The target was an immunity protein 30 domain-containing protein from Gammaproteobacteria, or possibly one domain of it: MYNKFDVCVSDFSKESEPGDYWYDCAILEATEILKEFNNNDWELLLTQLKLKPIFWQKRLVECLGDLHNSYELEVLLNIINTNNEDLFISCVDTLRLLNLSNLDNSKKEQLLSKIDILFQNASSPVKRVLEEFIKKLVE

The starting design was a 65-residue minibinder: MPKTRSELIREAIAELYDVSEIPPDSRRFLIRLMYREARLRGRYGGPLEAEKIREVVKEVLDEYL

A model of the two together, with the target as the first chain:
């Protein structure tokens, strides 16, 4: 299933704005492929993840949040180490949907520190996302 | 001709446009939130998807702007 997912997402990974067809149609197909992933597919995705372009990672993040499996958190925690602010914010936005009770305090502190830096210049919608994530981390 | 989810989202934004202009640097981010919320709330897809999408767009604009 990993190769099928990779082919699907790669067509929309050439630019930051993938266009309406991604959001109307292709994201649904990509998400259904992820629902069919077995453990080997997820492990292969995790080993390949750092080799993928930033926009491929962004498309993947847009597919996450509603699969109800433990790999979603692991994938997001790998991507969130990025230096790309847009990708980081996308990860934070998706993490708001997940159960974070198992996230260790060292990682929480790292995320809070990075959020504090970004918060000063964030737009109003992004500030709201960051604030809600902070609340989720401290609950 | 049935409208796409993208067309319905843009029509809903245009309906609300007079009150405040969405900042250009925020547009992409807000549209993504609207897609996700529409997917999570309206994914069970009744024949009234347009009404559900309009509600999602209004809620996102009210909450985030």
């Amino acid at each position: 299933m990993y190769n099928k997912f990779d082919v699907c997402v790669s067509d929309f990974s050439k630019e930051s704005e993938p266009g309406d067809y991604w959001y109307d149609c292709a994201i649904l197909e990509a998400t259904e492929i992820l629902k069919e992933f077995n453990n080997n597919d997820w492990e292969l995705l995790l080993t390949q993840l750092k080799l993928k372009p930033i926009f491929w990672q962004k498309r993947l993040v847009e597919c996450l949040g509603d699969l109800h499996n433990s790999y979603e958190l692991e994938v997001l925690l790998n991507i969130i180490n990025t230096n790309n602010e847009d990708l980081f914010i996308s990860c934070v936005d998706t993490l708001r949907l997940l159960n974070l009770s198992n996230l260790d305090n060292s990682k929480k502190e790292q995320l809070l520190s990075k959020i504090d830096i970004l918060f000063q210049n964030a737009s109003s919608p992004v500030k709201r996302v960051l604030e809600e994530f902070i609340k989720k981390l401290v609950e | 001709m049935p409208k796409t989810r993208s067309e319905l989202i843009r029509e809903a934004i245009a309906e609300l446009y007079d009150v405040s202009e969405i900042p250009p640097d925020s547009r992409r981010f807000l549209i993504r939130l609207m897609y996700r919320e529409a997917r999570l709330r309206g994914r069970y897809g009744g024949p009234l998807e347009a009404e559900k999408i309009r509600e999602v767009v209004k809620e996102v604009l009210d909450e985030y702007l």

The site was mostly helical. Much of it was acidic, including target E17, D20, D24, E62, D86 and D93, while I89, P125, V126 and V129 formed a nonpolar patch near R96, R128 and E132. Binder helix 2 supplied most of the contacts, with helix 1 meeting target D20 and D24 and the end of helix 3 reaching the nonpolar patch. All structures and outcomes were computed rather than measured, with each variant judged by how the interface scored in its predicted complex.

The starting sequence served as the first working design. Swapping in R28N and Y35K weakened predicted binding. Binder R28 had formed a salt bridge with target E17, and binder Y35 had rested against target Y23. The variant could not be placed reliably, so the loss could have reflected the missing charge pair, the missing ring or both.

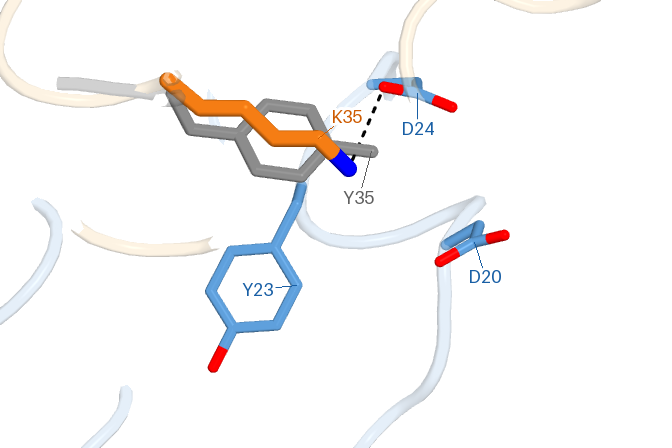
Binder Y35K near target D20, Y23 and D24, with the old side chain in gray, the new one in orange and target residues in blue. Dashes in these pictures mark polar contacts in a single prediction; the text counts only contacts that most of the models share.

A design with S6R, R32T and Y35F was inferior by the score. The small binder S6 had hydrogen-bonded to target D24 through both backbone and side chain, and binder R32 had paired with target D93. Arginine may have crowded the first site, and threonine could not replace the charge at the second, but no dependable complex emerged to show this.

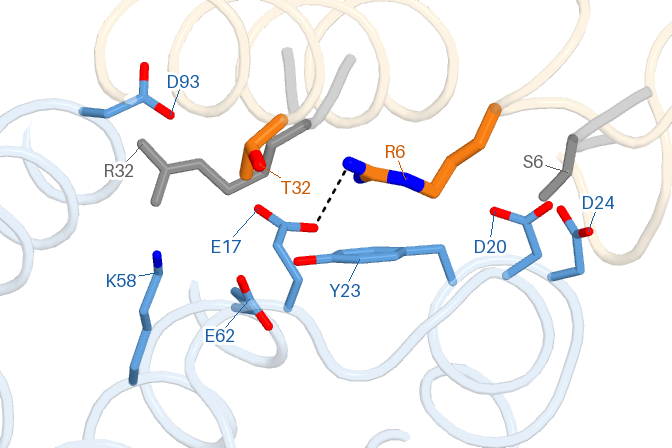
Binder S6R and R32T among target D20, D24, E62 and D93.

Combining S6K with Y35H gave weaker predicted binding. The swaps removed the serine that bonded to target D24 and the tyrosine that lay on target Y23, leaving the binder's position uncertain. A positive charge offered to an acidic surface was apparently not enough to compensate.

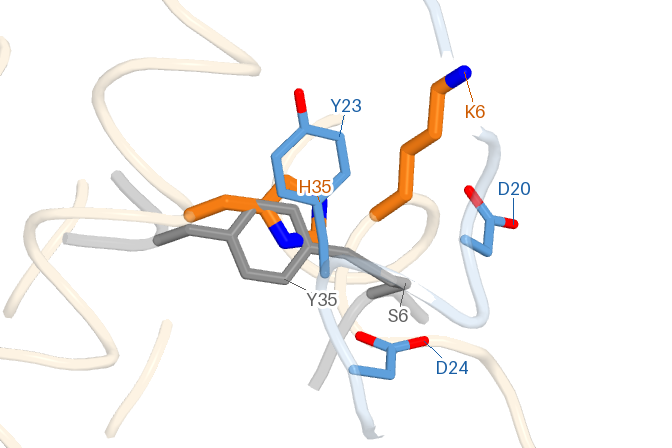
Binder S6K and Y35H beside target D20, Y23 and D24.

With E63R alone, predicted binding was far stronger. Binder E63 had sat close to target E132, one negative charge beside another. Arginine made a salt bridge there and kept the backbone hydrogen bond to target R128, while binder Y64 gained a hydrogen bond to target E132. Turning repulsion into attraction evidently outweighed the new proximity to the positive target R96. This became the working design.

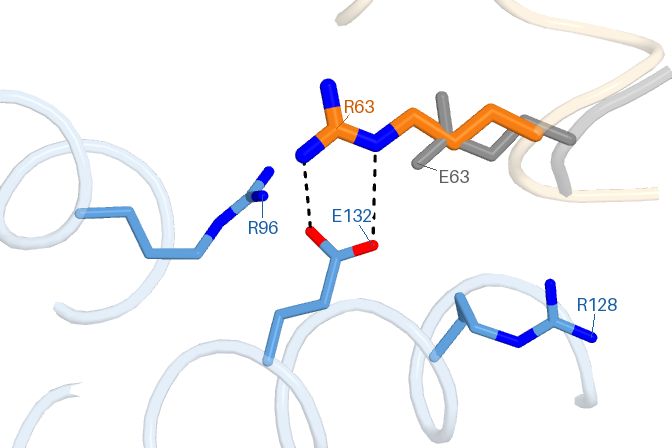
Binder E63R with target R96, R128 and E132.

The R5E swap left the score essentially unchanged. Binder R5 had only grazed target D24, which may explain why a like charge was tolerated there. Elsewhere, binder R32 gained a salt bridge to target E17 as binder R39 lost one to target D66. The swap was not kept.

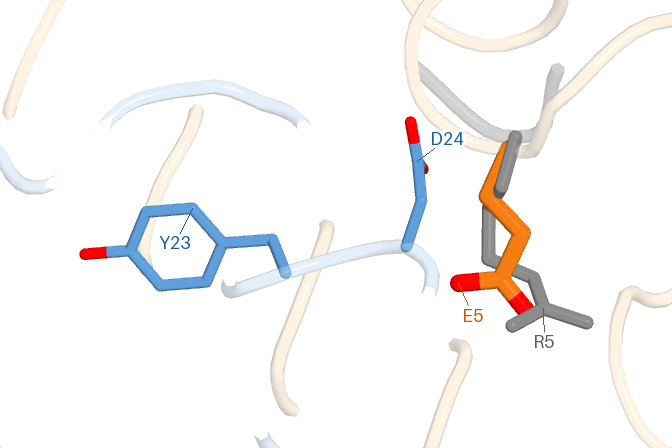
Binder R5E near target Y23 and D24.

L40M made no appreciable difference to predicted binding. Leucine had touched target D66 and L97, whereas methionine, similarly nonpolar, touched only D66. A new salt bridge from binder R32 to target E17 perhaps offset the lost links from binder R39 to target D66 and from binder Y64 to target E132. Leucine stayed.

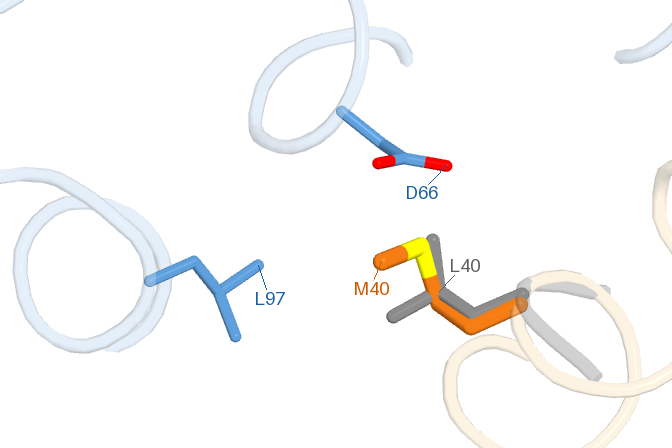
Binder L40M beside target D66 and L97.

The design carrying L30F and R36L was far inferior by the score. Binder L30 had leaned on target P125, while binder R36 had held target D93 by a salt bridge and a hydrogen bond to its backbone. Leucine could make neither polar bond, a plausible cause, although without a trustworthy structure a poor fit of the phenylalanine remained possible too.

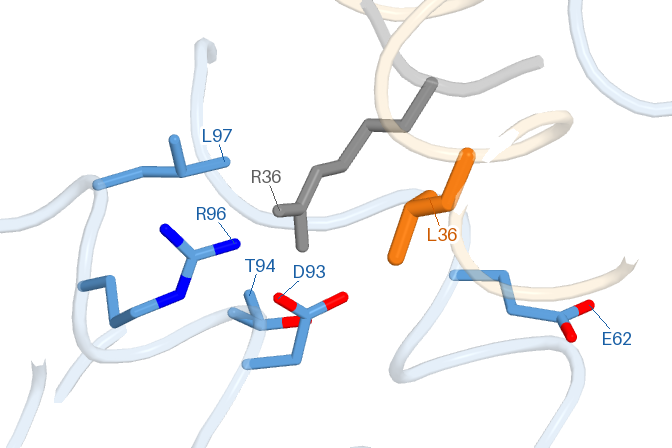
Binder R36L amid target D93, T94, R96 and L97.

Together, R28Y and L33R made predicted binding much weaker. Binder Y28 gave up the salt bridge to target E17 and hydrogen-bonded to target Y23. Binder R33, replacing a loosely engaged leucine, paired with target D93 but approached the positive target R96. Meanwhile, binder R36 lost its bond to the target D93 backbone, and binder Y64 its bond to target R96. The new contacts seemed to come at the expense of established ones.

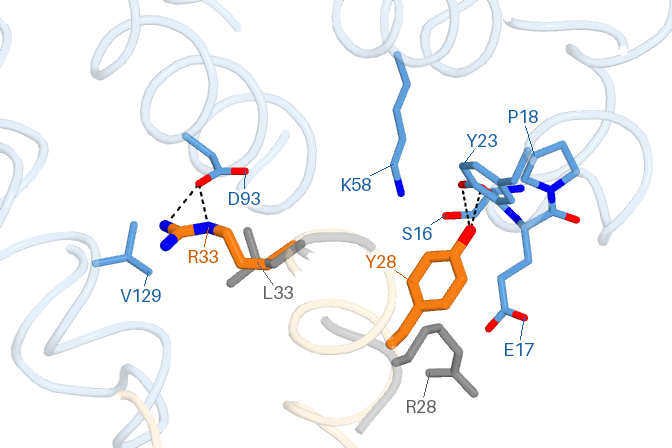
Binder R28Y and L33R with target E17, Y23, D93 and V129.

After the single swap Y64E, predicted binding was far weaker. The tyrosine had covered target P125, R128 and V129 and hydrogen-bonded to target R96 and E132. The variant found no convincing placement, probably because glutamate lacked the ring for this patch and brought a negative charge toward target E132.

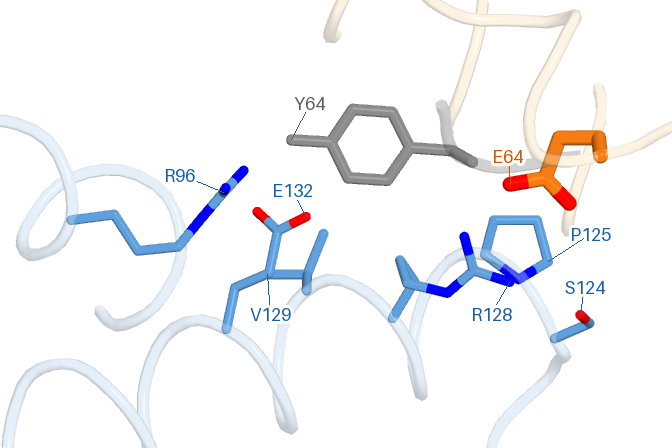
Binder Y64E, laid onto the earlier design's pose, with target R96, P125, R128, V129 and E132.

F29H with L30M proved markedly inferior by the score. Binder F29 had nestled among target I89, P125, V126 and V129, but the smaller, more polar histidine reached only V126. Methionine preserved leucine's contact with target P125. Lost nonpolar packing at binder position 29 was thus the likelier cause, though neither swap was tested alone.

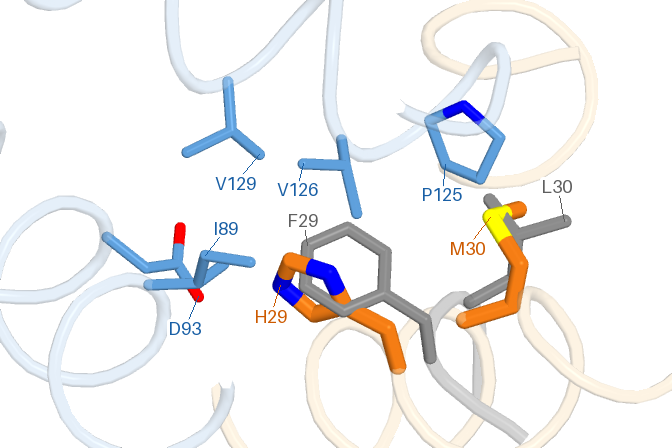
Binder F29H and L30M against target I89, P125, V126 and V129.

Predicted binding was much weaker for a design combining R5N, S6R and L33D. Binder R5 and L33 had made only glancing contact, whereas binder S6 had fitted closely against target D20 and D24. No reliable arrangement was predicted. Losing the serine and placing aspartate near the acidic target D93 could each have contributed.

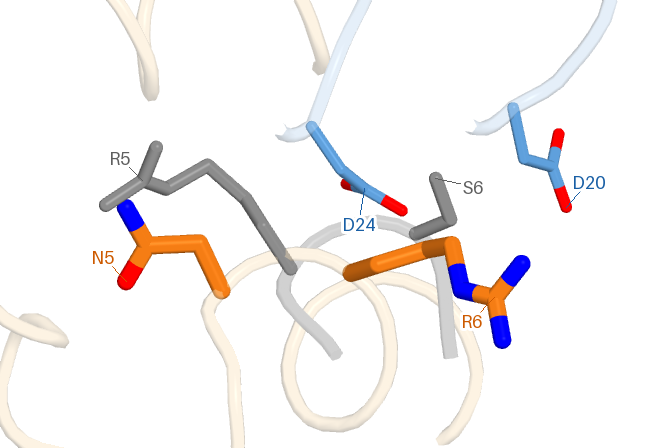
Binder S6R and R5N, overlaid on the earlier design's pose, near target D20 and D24.

On its own, R36Y was far inferior by the score. Arginine had engaged target D93 and L97, while tyrosine instead lay against target E62 and hydrogen-bonded to its backbone. Binder R39 also lost its salt bridge to target D66. Despite added contacts elsewhere, a neutral ring seemed a poor substitute for the charge pair with target D93.

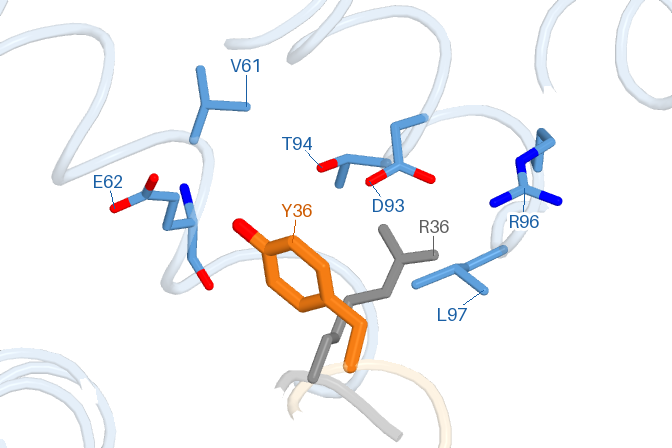
Binder R36Y among target E62, D93, T94 and L97.

Introducing F29A, L33F and R63D greatly weakened predicted binding. Alanine removed the ring from the target patch around V126, phenylalanine enlarged a lightly engaged side chain, and aspartate restored a negative charge where arginine had paired with target E132. The complex was too uncertain to apportion the damage.

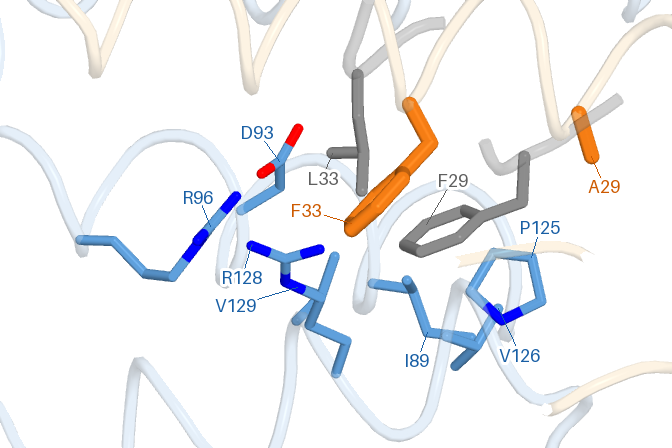
Binder F29A and L33F with target I89, D93, P125, V126 and V129.

R28N by itself scored about level with the working design. Asparagine still touched target E17 without the salt bridge, and binder R32 picked up contact with target Y23. The bridge therefore looked dispensable, which cast suspicion on Y35K in the earlier pairing, although that design had also lacked E63R. Arginine was retained.

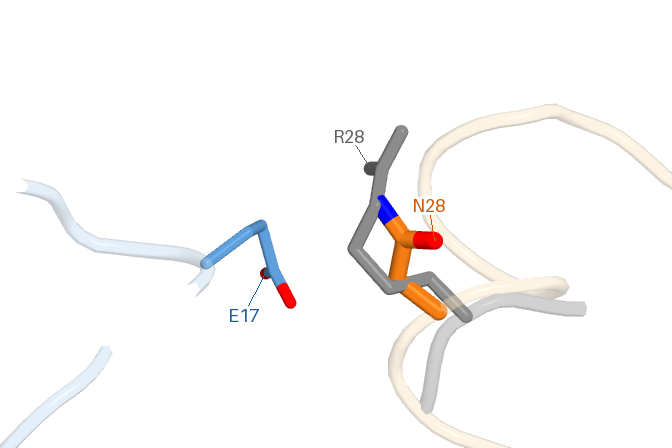
Binder R28N beside target E17.

The R5L swap strengthened predicted binding. Leucine merely brushed target Y23 and D24, much as arginine had brushed D24, so its own contacts did not explain the gain. The effect may have been indirect: binder R36 gained a hydrogen bond to target T94 and binder Y44 settled on target L28, although binder R39 lost its salt bridge to target D66. R5L joined the working design.

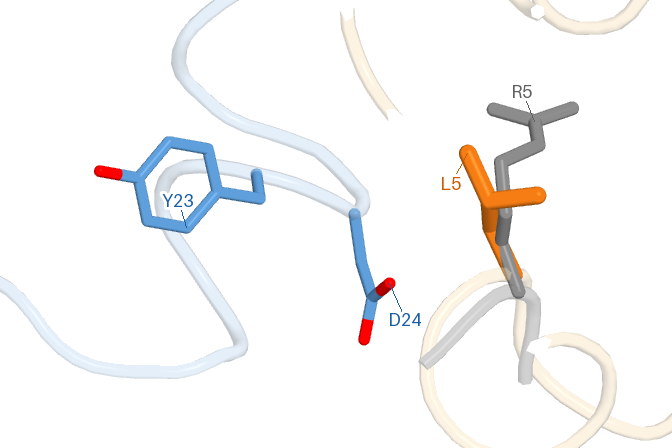
Binder R5L near target Y23 and D24.

A design with R27L and R32K was superior by the score. In the working design, binder R32 had by then come to pair with target D86. Lysine paired instead with target E17 and lay against target Y23, remaining near the positive target K58. Binder position 27 made no consistent contact with the target in either form, but an effect on helix 2 itself could not be excluded. Both swaps were carried forward.

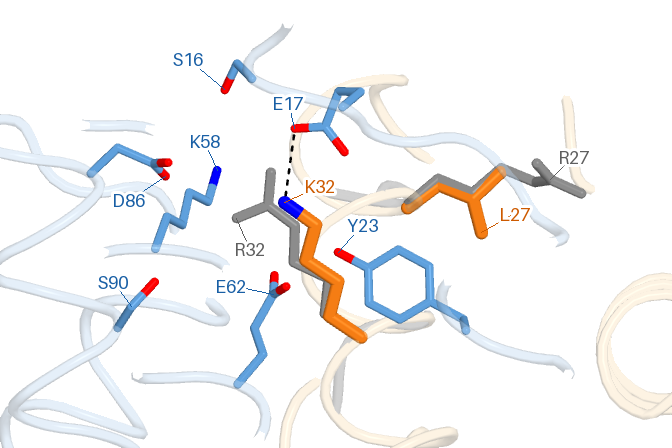
Binder R32K and R27L with target E17, Y23, K58 and D86.

When K32F, Y35F and R63M were made together, predicted binding was weaker. Both phenylalanines maintained packing against target Y23, but binder position 32 lost its salt bridge to target E17, and binder M63 scarcely reached target E132, the former partner of the arginine. The lost charge pairs offered the simplest explanation.

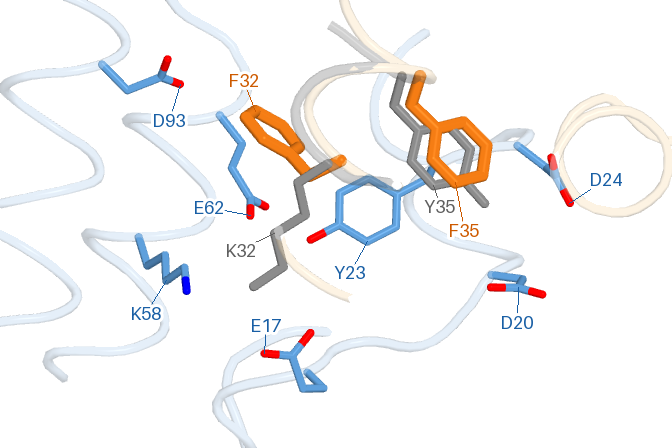
Binder K32F and Y35F around target E17, Y23 and E62.

The combination of F29W, R43I and G46P gave stronger predicted binding. Tryptophan kept phenylalanine's contacts with target I89, P125 and V126 and exchanged V129 for D86. New salt bridges linked binder R28 to target D86 and binder K32 to target E62. Neither swapped loop residue held a lasting contact, so the larger ring was a plausible contributor, though a change in loop shape might also have helped. All three entered the working design.

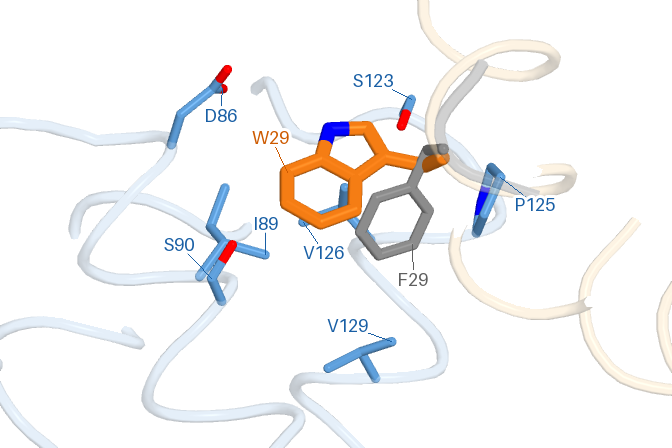
Binder F29W among target D86, I89, P125, V126 and V129.

Pairing S26K with L33N produced a design far inferior by the score. Lysine still touched target P125, as serine had, but asparagine lost leucine's packing against target V129 and only skimmed target R96. Binder R28 and W29 both lost contact with target D86. A polar residue beside the nonpolar patch may have been responsible, as may the longer lysine.

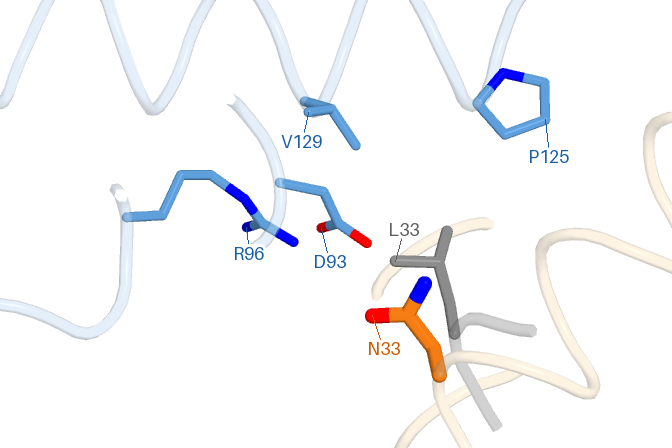
Binder L33N near target D93, R96, P125 and V129.

The best design overall, far superior to the start by the score and with a confidently predicted interface, carried R5L, R27L, F29W, R32K, R43I, G46P and E63R: MPKTLSELIREAIAELYDVSEIPPDSLRWLIKLMYREARLRGIYGPPLEAEKIREVVKEVLDRYL

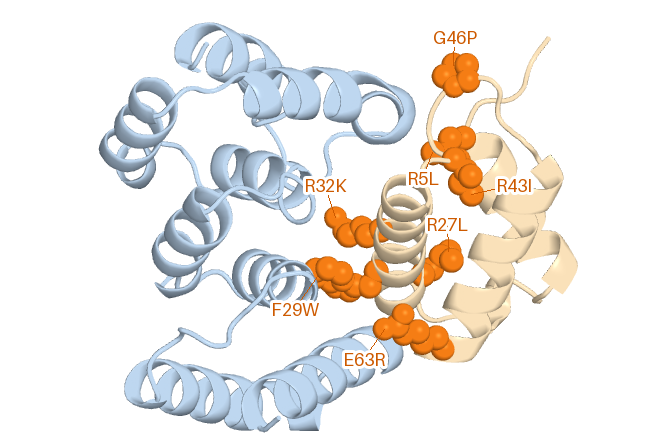
The whole final complex, with the target in pale blue, the binder in pale orange and side chains that differ from the start as orange spheres.

The predictions favored a binder that covered the target's nonpolar patch with large rings and met particular acidic residues with positive charges. The rings were tryptophan or phenylalanine at binder position 29 and tyrosine at 64, both against target P125 and its neighbors, supported by leucines at binder positions 30 and 33. The best-supported charges were binder R36 facing target D93 and binder R63 facing target E132, each tested by a single swap. Evidence from combined swaps also favored binder K32 near target E17 and E62, a small hydrogen-bonding serine at binder position 6 beside target D24, and binder Y35 against target Y23. Leucine was preferred at binder position 5, while positions 28 and 40 tolerated asparagine and methionine, respectively.

The predictions disfavored acidic side chains at binder positions 63 and 64 and the loss of arginine at 36. Designs also scored worse when their swaps included a smaller residue at binder position 29, a polar or charged one at 33, or a long basic one at 6. Even on this acidic target, positive charge appeared to help only where it could reach a partner without disturbing the surrounding contacts.